The target is an HNH endonuclease from Agaricomycetes.

Target sequence: MAEVESSPATIEINDALFCQHYKEVCAICGYDGREENDAFFGFDPIDREGIEAPSATINKDGDYQCKKHALTACNQCYGWKKQITRLRTQAKKAGKK

Starting nanobody, numbered sequentially along the chain: EVQLLESGGGEVQPGGSLRLSCAASGFTISSVNMSWYRQAPGKQREWVSTINISGSTYYAESVKGRFTISRDNAKNTLYLQMSSLRAEDTAVYYCAALLRPPGSRQYYAYWGQGTLVTVKP

Folding the sequences together gives this model.
């Protein structure tokens, strides 16, 4: 059985998934990870704006870390649940479902 | 086990239309984000269109208004209806499925072998 070609489509930064362009919703590659990240952080899906990760470096262990603090679990740079909560509130105010 | 088989490519005059098909097996396309990509000679593979699990559709600016992505869940087949074709649409078109391998939280794009679309100048 010939195996089909595959390539990595996502990166994980502090428990959230992004495309390789650091976007949760990406026009370049068509990735949309909002349902996955909503579910991971305990939310029902909603048509909200996507989060974006700031650019990162990769430490010696292969983990993404923020540039400002060199932390893999930085609350300021990678506080996704708080950011998602804010974006969900904005989507609800705009009548999104 | 995962297989993606594109068809429907061919030669067409500018302004013409083609419908591409991608027959999927080994997974249910309605449970997966499905995309079309294309690669012109000497260029990097570029995203064309996506239909996500909820049925929402997205398009690259270069094809918006001319291409329509759809799926037939009973046939497990993805489609790309292309109209108003231009010379710059000449490329090998690839079907892609966004799947998470067992034991991985990360998604991978699984690719078909491609179908050639040639728009003659």
């Amino acid at each position: 059985m010939a195996e089909v070609e595959s390539s990595p489509a996502t990166i994980e930064i502090n428990d959230a998934l992004f495309c390789q362009h650091y976007k949760e919703v990406c026009a370049i590659c068509g990735y949309d990870g909002r349902e996955e990240n909503d579910a991971f952080f305990g939310f029902d899906p909603i048509d909200r704006e996507g989060i974006e990760a700031p650019s990162a470096t990769i430490n010696k262990d292969g983990d993404y870390q923020c540039k400002k603090h060199a932390l893999t679990a930085c609350n300021q740079c990678y506080g996704w649940k708080k950011q998602i909560t804010r974006l969900r509130t904005q989507a609800k105010k705009a009548g999104k479902k | 086990e995962v297989q993606l088989l594109e068809s429907g490519g061919g030669e067409v005059q500018p302004g013409g239309s083609l419908r591409l098909s991608c027959a999927a097996s080994g997974f249910t396309i309605s449970s997966v984000n499905m995309s079309w990509y294309r690669q012109a000679p000497g260029k990097q593979r570029e995203w064309v269109s996506t239909i996500n699990i909820s049925g929402s559709t997205y398009y690259a600016e270069s094809v918006k208004g001319r291409f329509t992505i759809s799926r037939d869940n009973a046939k497990n087949t993805l489609y790309l209806q292309m109209s108003s074709l231009r010379a710059e649409d000449t490329a090998v078109y690839y079907c892609a499925a966004l799947l998470r391998p067992p034991g991985s939280r990360q998604y991978y794009a699984y690719w078909g072998q491609g179908t050639l679309v040639t728009v003659k100048p």

All structures and binding effects here are computed predictions, not measurements.

## Round 1: Ile29 and Ala109

The binder received valine in place of Ile29 in CDR1 and phenylalanine in place of Ala109 in CDR3. Ile29 had no stable target contact, while Ala109 shared a backbone hydrogen bond with target Ser7.

The variant was predicted to bind more avidly than the starting design, and both replacements were kept. Phe109 paired with the backbone of target Glu5 instead and rested against Ala9. Val29 stayed off the interface, so the added ring is the likelier cause, though neither replacement was tested alone.

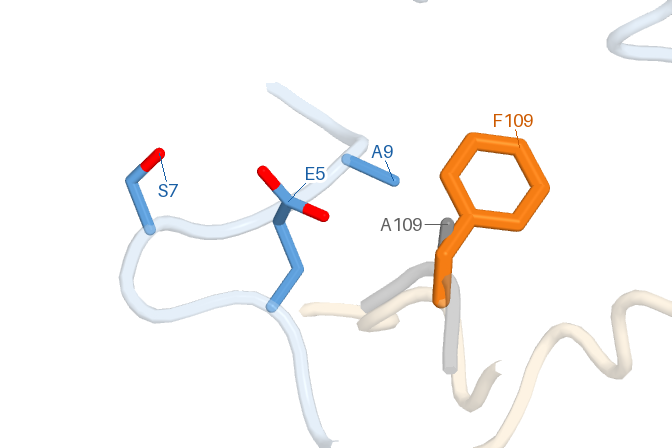
Phenylalanine (orange) in place of binder Ala109 (gray), with target Glu5, Ser7 and Ala9 (blue). Here and below, any dashes link polar atoms that lie close in one sampled model; only those that persist from model to model count as bonds in the text.

## Round 2: Gln106 and Tyr107

CDR3 took glycine in place of Gln106 and serine in place of Tyr107. The glutamine had touched target Pro8 and hydrogen-bonded to Thr10; the tyrosine side chain had reached target Leu17 and Glu36.

Binding was expected to fall, and the pair was dropped. Ser107 preserved backbone bonds to target Ala9 and Thr10, but both side chains' contacts largely vanished, probably because nothing filled the vacated space.

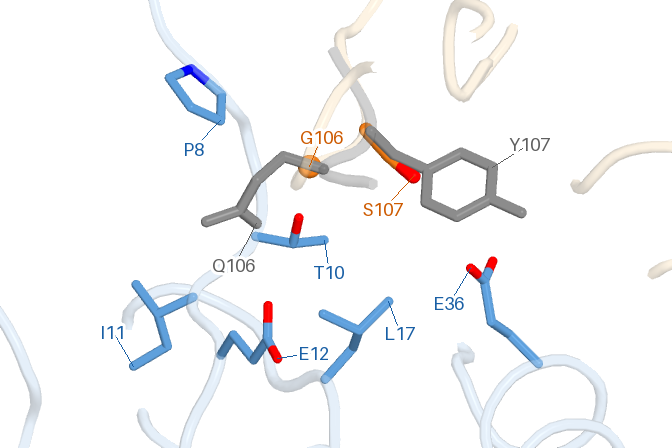
Glycine and serine in place of binder Gln106 and Tyr107, near target Pro8, Thr10, Leu17 and Glu36.

## Round 3: Gln106 and Tyr108

Next came arginine in place of binder Gln106, which contacted target Pro8 and Thr10, and alanine in place of binder Tyr108, which lay against target Ser7 and Pro8.

Predicted engagement faded sharply, so neither was kept. No reliable pose emerged to explain why. Losing the ring against proline, usually a favorable pairing, is one possibility.

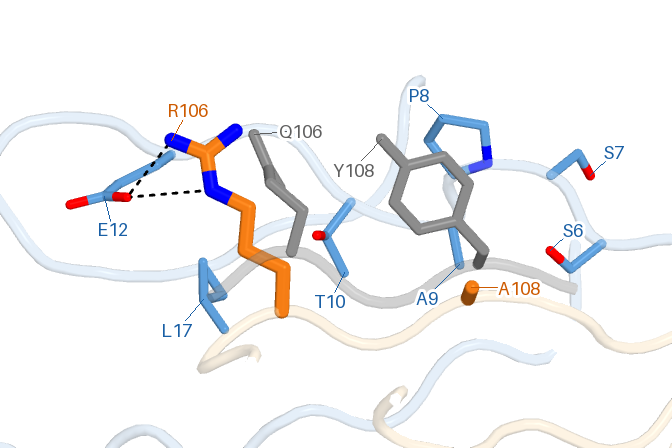
Arginine and alanine in place of binder Gln106 and Tyr108, near target Ser7, Pro8 and Thr10.

## Round 4: Asn52

CDR2 received tryptophan in place of Asn52, which had hydrogen-bonded to target Asp32.

This variant was predicted to bind far more avidly than the best design so far and was carried forward. Trp52 spread across target Cys26, Ala27, Gly30, Tyr31 and Asp32 and bonded to the Ala27 backbone. Binder Trp47 also gained a bond to the backbone of target Ile28. Alanine and glycine leave the main chain accessible, which probably suits a broad, flat ring carrying a hydrogen-bond donor.

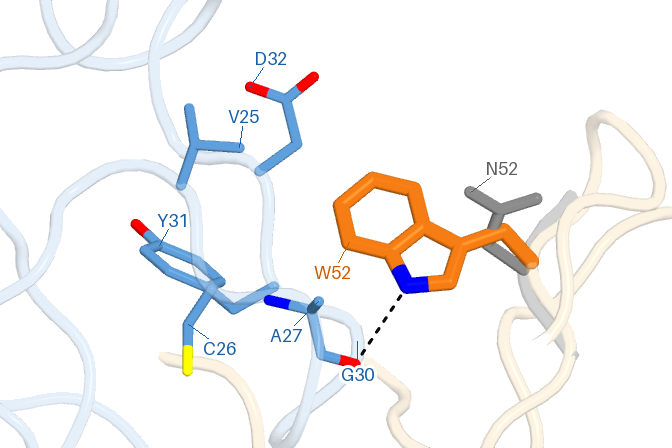
Tryptophan in place of binder Asn52, with the old binder overlaid on the new pose, near target Ala27, Gly30 and Asp32.

## Round 5: Trp52 and Gln106

This round put asparagine back in place of binder Trp52, which covered the patch around target Gly30, and alanine in place of binder Gln106, which contacted target Pro8 and Thr10.

Binding was expected to drop, and both were discarded. Asn52 found no lasting contact, and Ala106 only grazed target Thr10 and Leu17. Given round 4, the missing tryptophan probably contributed.

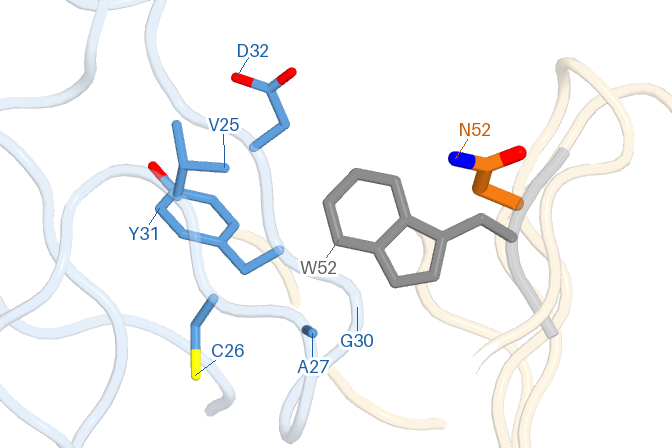
Asparagine in place of binder Trp52, near target Ala27, Gly30 and Asp32.

## Round 6: Tyr107

CDR3 took leucine in place of Tyr107, which now leaned on target Tyr31 while its backbone bonded to Ala9 and Thr10.

Modelled engagement weakened, so tyrosine stayed. Leucine retained those contacts, leaving no clear local explanation, although binder Trp52 lost its bond to target Ala27.

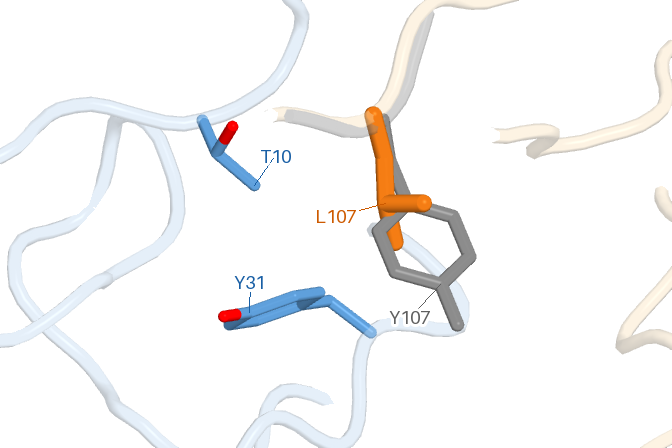
Leucine in place of binder Tyr107, beside target Thr10 and Tyr31.

## Round 7: Tyr107 and Tyr110

The CDR3 replacements were proline in place of Tyr107, which contacted target Ala9, Thr10 and Tyr31, and arginine in place of Tyr110, which touched target Ala2 and Val4.

The variant was predicted to bind about as well as the best design so far and was not adopted. Proline, lacking a backbone NH, lost the bond to target Thr10 but kept the Ala9 bond and Tyr31 contact. Arg110 met target Glu5. New backbone bonds from binder Phe109 and Trp111 may have offset the losses.

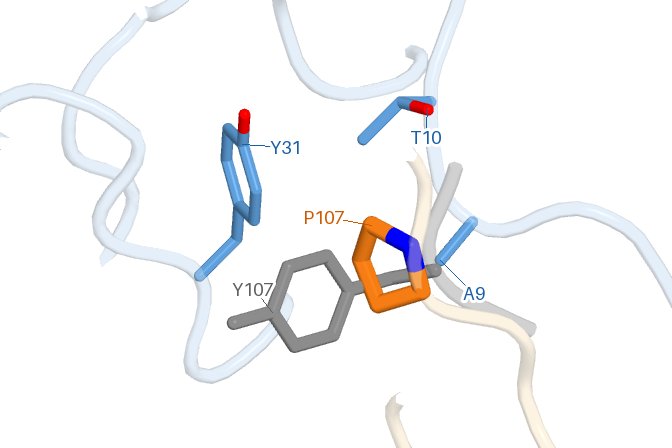
Proline in place of binder Tyr107, beside target Ala9, Thr10 and Tyr31.

## Round 8: Phe109

CDR3 received tryptophan in place of Phe109, which touched target Ala9 and paired with the Glu5 backbone.

Binding was expected to hold, and phenylalanine was retained. Tryptophan kept both contacts and added packing against target Glu5 and Cys29, suggesting that the smaller aromatic ring already did the useful work.

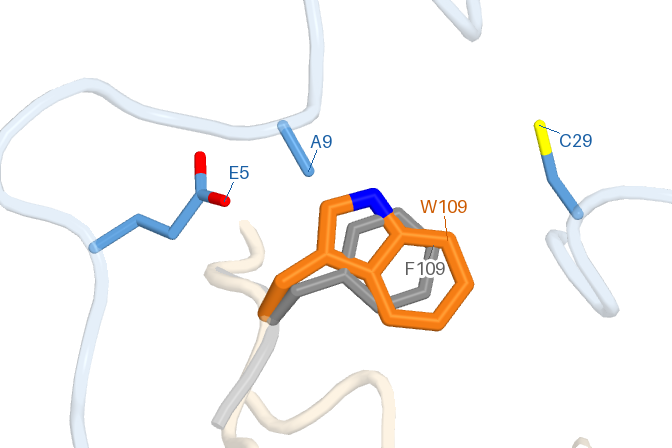
Tryptophan in place of binder Phe109, beside target Glu5, Ala9 and Cys29.

## Round 9: Gln106 and Tyr107

CDR3 took arginine in place of Gln106, which contacted target Pro8 and Thr10, and serine in place of Tyr107, which contacted target Ala9, Thr10 and Tyr31.

Predicted engagement intensified, making this the best design so far. Arg106 formed a salt bridge with target Glu12, which binder Arg105 gave up, and bonded to the backbone of target Thr10. Ser107 still held target Ala9 and Tyr31, while binder Phe109 and Trp111 paired with target Ser7 and Glu5, respectively.

Serine had also appeared in round 2, so arginine's charge and reach are a plausible cause. However, the backgrounds differed, and neither replacement was isolated.

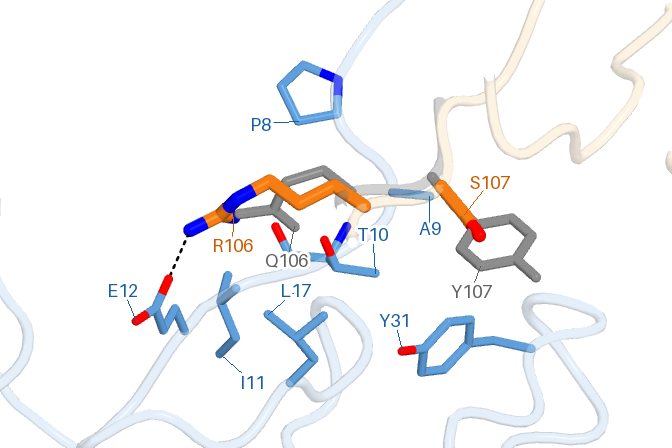
Arginine and serine in place of binder Gln106 and Tyr107, near target Thr10, Glu12 and Tyr31.

## Round 10: Thr50 and Phe109

The binder received serine in place of Thr50 in CDR2 and leucine in place of Phe109. The threonine had bonded to the backbone of target Ile28, and the ring had rested on target Ala9 and Cys29.

Binding was expected to fall steeply, and the pair was rejected. Ser50 lost the hydrogen bond, and Leu109 kept only its backbone bond to target Ser7. Threonine's methyl may orient its hydroxyl, and leucine may lack the ring's reach; either loss could have dominated.

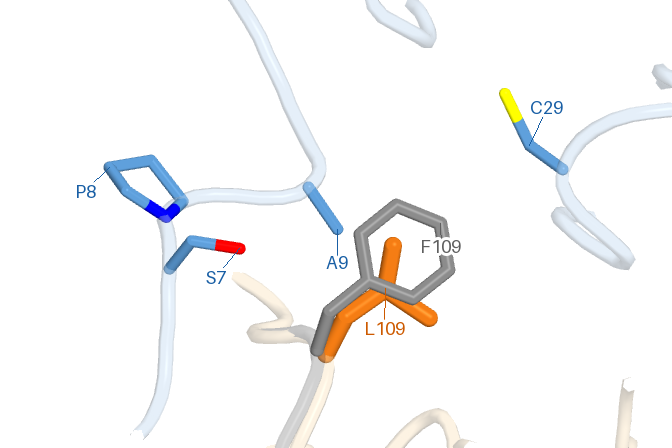
Leucine in place of binder Phe109, near target Ser7, Ala9 and Cys29.

## Round 11: Tyr108 and Phe109

CDR3 took isoleucine in place of both Tyr108, which lay on target Ser7 and Pro8, and Phe109, which lay on target Ala9 and Cys29.

The variant was predicted to bind less avidly and was set aside. Ile108 touched target Ser6 instead, and Ile109 reached target Ala9 but not Cys29. Compact, branched side chains probably covered this stretch less well than rings.

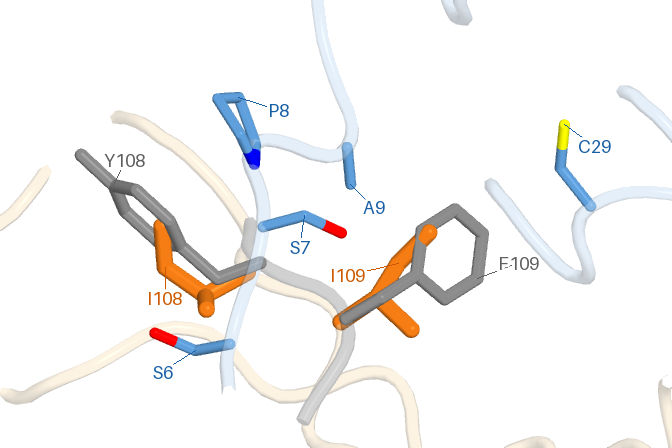
Isoleucine in place of binder Tyr108 and Phe109, near target Ser6, Pro8, Ala9 and Cys29.

## Round 12: Tyr110

Next was threonine in place of Tyr110, the last CDR3 residue, which sat against target Val4 and Ser6.

Computed engagement faded, so tyrosine remained. Threonine only brushed the target, and the backbone partners of binder Phe109 and Trp111 slipped from target Ser7 and Glu5 to Glu5 and Glu3. A long side chain may help align the two chains, as arginine was compatible with the Ser7 and Glu5 pairing in round 7.

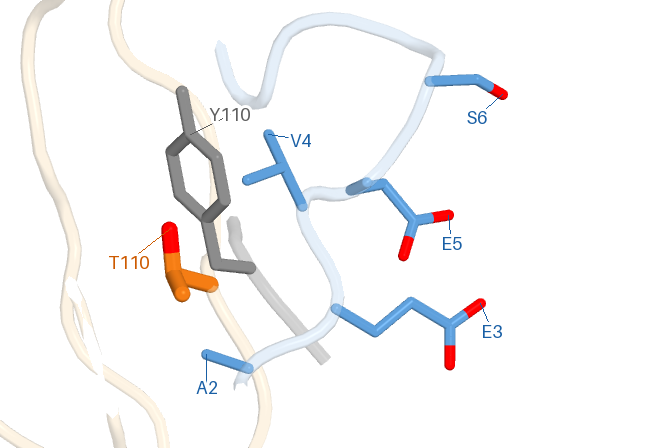
Threonine in place of binder Tyr110, near target Ala2, Glu3, Val4 and Ser6.

## Round 13: Trp52 and Arg106

The binder took serine in place of Trp52, which covered target Ala27, Gly30 and Asp32, and glutamine in place of Arg106, the salt-bridge partner of target Glu12.

This variant was predicted to bind far less avidly and was dropped. Ser52 made no stable contact, and binder Thr50 lost its bond to target Ile28. Gln106 contacted target Pro8 and Thr10 but could not form a salt bridge. Weakening both loops together probably explains the size of the loss.

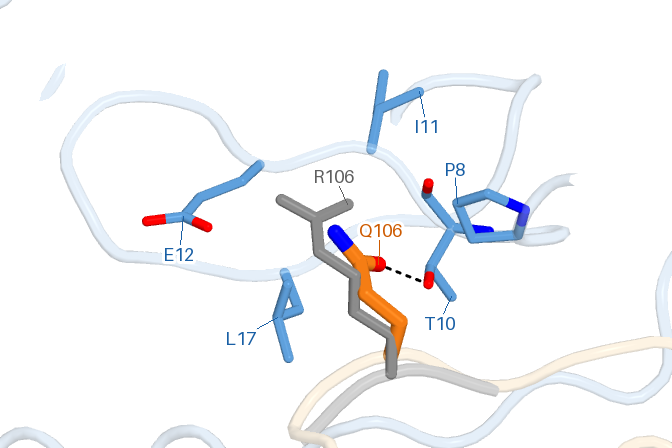
Glutamine in place of binder Arg106, near target Pro8, Thr10 and Glu12.

## Round 14: Arg105

CDR3 received asparagine in place of Arg105. On the target, that arginine had formed a salt bridge with Glu36, bonded to the Asp15 backbone and lain against Leu17 and Phe40.

Binding was expected to fall sharply, so arginine stayed. Asparagine scarcely reached target Leu17 and Glu36, and a new bridge from binder Arg100 to Glu36 did not make up the loss. The site appears to reward both length and positive charge.

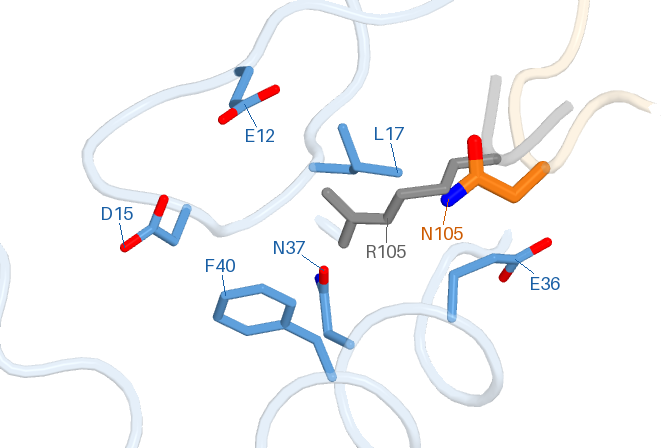
Asparagine in place of binder Arg105, near target Asp15, Leu17, Glu36 and Phe40.

## Round 15: Trp52

CDR2 took isoleucine in place of Trp52, which covered target Ala27, Gly30 and Asp32 and bonded to the Ala27 backbone.

Predicted engagement declined, and the replacement was discarded. Isoleucine merely skimmed target Gly30, suggesting that hydrophobicity cannot substitute for tryptophan's broad face and ring NH.

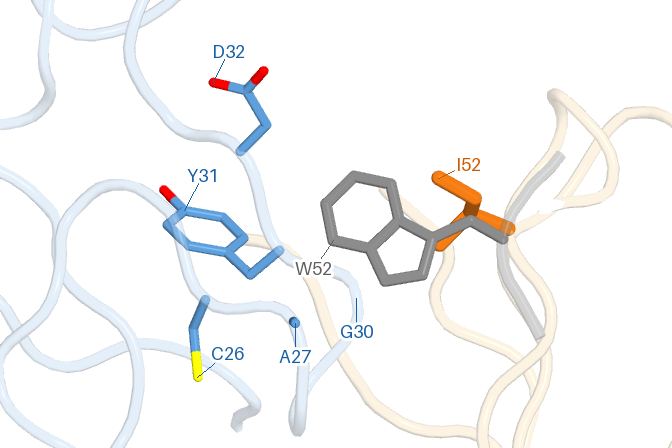
Isoleucine in place of binder Trp52, near target Ala27, Gly30 and Asp32.

## Round 16: Arg105

This round tried phenylalanine in place of binder Arg105, which contacted target Asp15, Leu17, Glu36 and Phe40.

The variant was predicted to bind less avidly than the best design so far and was not kept. The ring still lay against target Leu17 and Glu36 but made neither polar interaction. That remaining packing may be why the loss was milder than with asparagine.

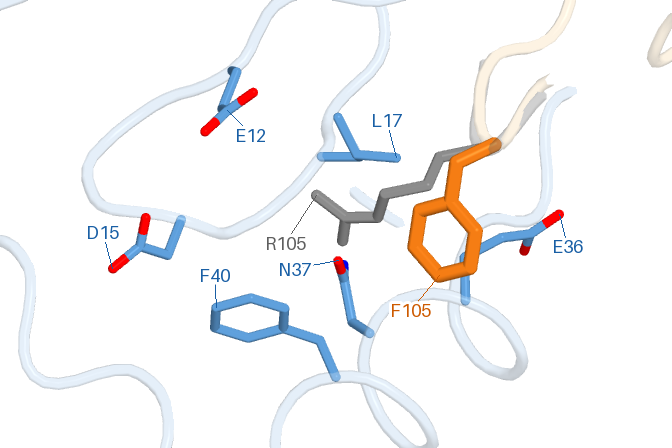
Phenylalanine in place of binder Arg105, near target Leu17, Glu36 and Phe40.

## Round 17: Thr50 and Trp52

CDR2 received histidine in place of Thr50, which bonded to target Ile28, and serine in place of Trp52, which covered target Ala27, Gly30 and Asp32.

Binding was expected to drop steeply, and neither was adopted. His50 bonded to the backbone of target Ala27 and touched Gly30, but Ser52 had no lasting partner, and binder Asn33 and Tyr58 lost their packing. Histidine apparently could not stand in for the missing tryptophan.

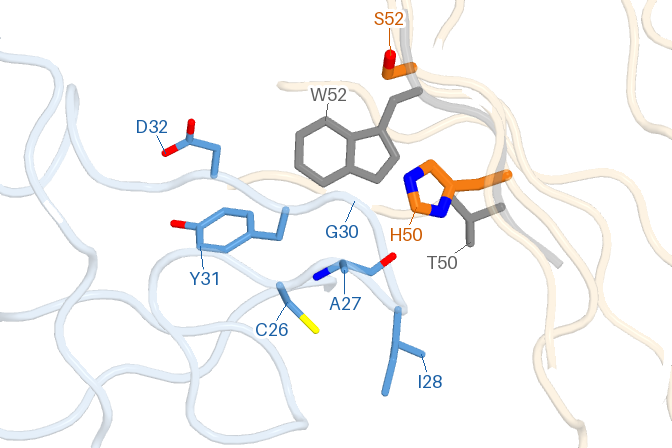
Histidine and serine in place of binder Thr50 and Trp52, near target Ala27, Ile28 and Gly30.

## Round 18: Arg105 and Ser107

CDR3 took leucine in place of Arg105, which contacted target Asp15, Leu17, Glu36 and Phe40, and asparagine in place of Ser107, which held target Ala9 and Tyr31.

Modelled engagement faded greatly, and the pair was rejected. Asn107 preserved serine's contacts, whereas Leu105 only grazed target Leu17, and binder Trp52 lost its bond to target Ala27. Rounds 14 and 16 suggest that removing arginine was the main cost.

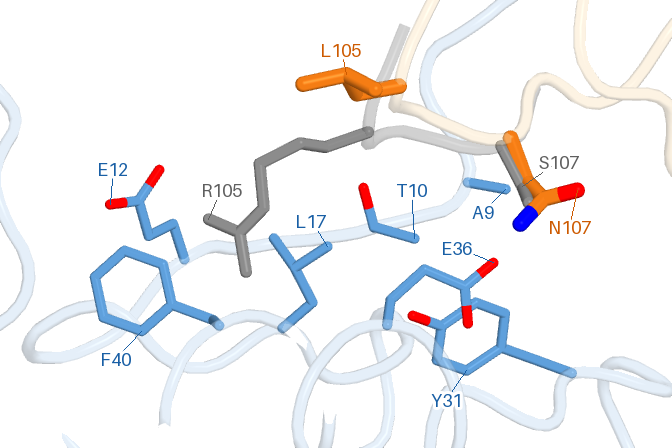
Leucine and asparagine in place of binder Arg105 and Ser107, near target Ala9, Leu17, Tyr31 and Glu36.

## What the predictions favor

The best design overall came from round 9 and was predicted to bind far more strongly than the starting nanobody. It carried Val29, Trp52, Arg106, Ser107 and Phe109.

Final sequence: EVQLLESGGGEVQPGGSLRLSCAASGFTVSSVNMSWYRQAPGKQREWVSTIWISGSTYYAESVKGRFTISRDNAKNTLYLQMSSLRAEDTAVYYCAALLRPPGSRRSYFYWGQGTLVTVKP

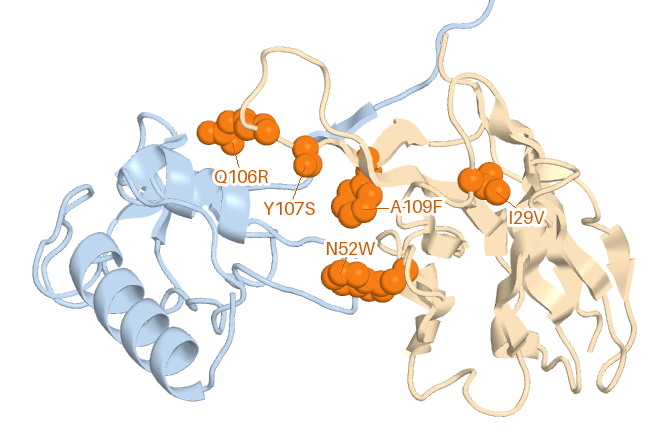
The final complex, with the target pale blue, the binder pale orange and the side chains that differ from the start as orange spheres.

The predictions favor a binder whose residues 107, 109 and 111 pair backbone to backbone with target Ala9, Ser7 and Glu5, supported by aromatic side chains at binder positions 108 to 110. Phenylalanine or tryptophan serves at 109, while 107 can be small when arginine precedes it.

They also favor binder Arg105, whose long, charged side chain spans target Leu17, Phe40 and Glu36, and probably binder Arg106, facing target Glu12. In CDR2, the clearest preference is Trp52 over target Ala27 and Gly30, with binder Thr50 likely helping through its bond to target Ile28.

The replacements to avoid, on these predictions, are smaller residues at binder position 52, neutral ones at 105, and short or aliphatic side chains in place of the rings at 108 to 110.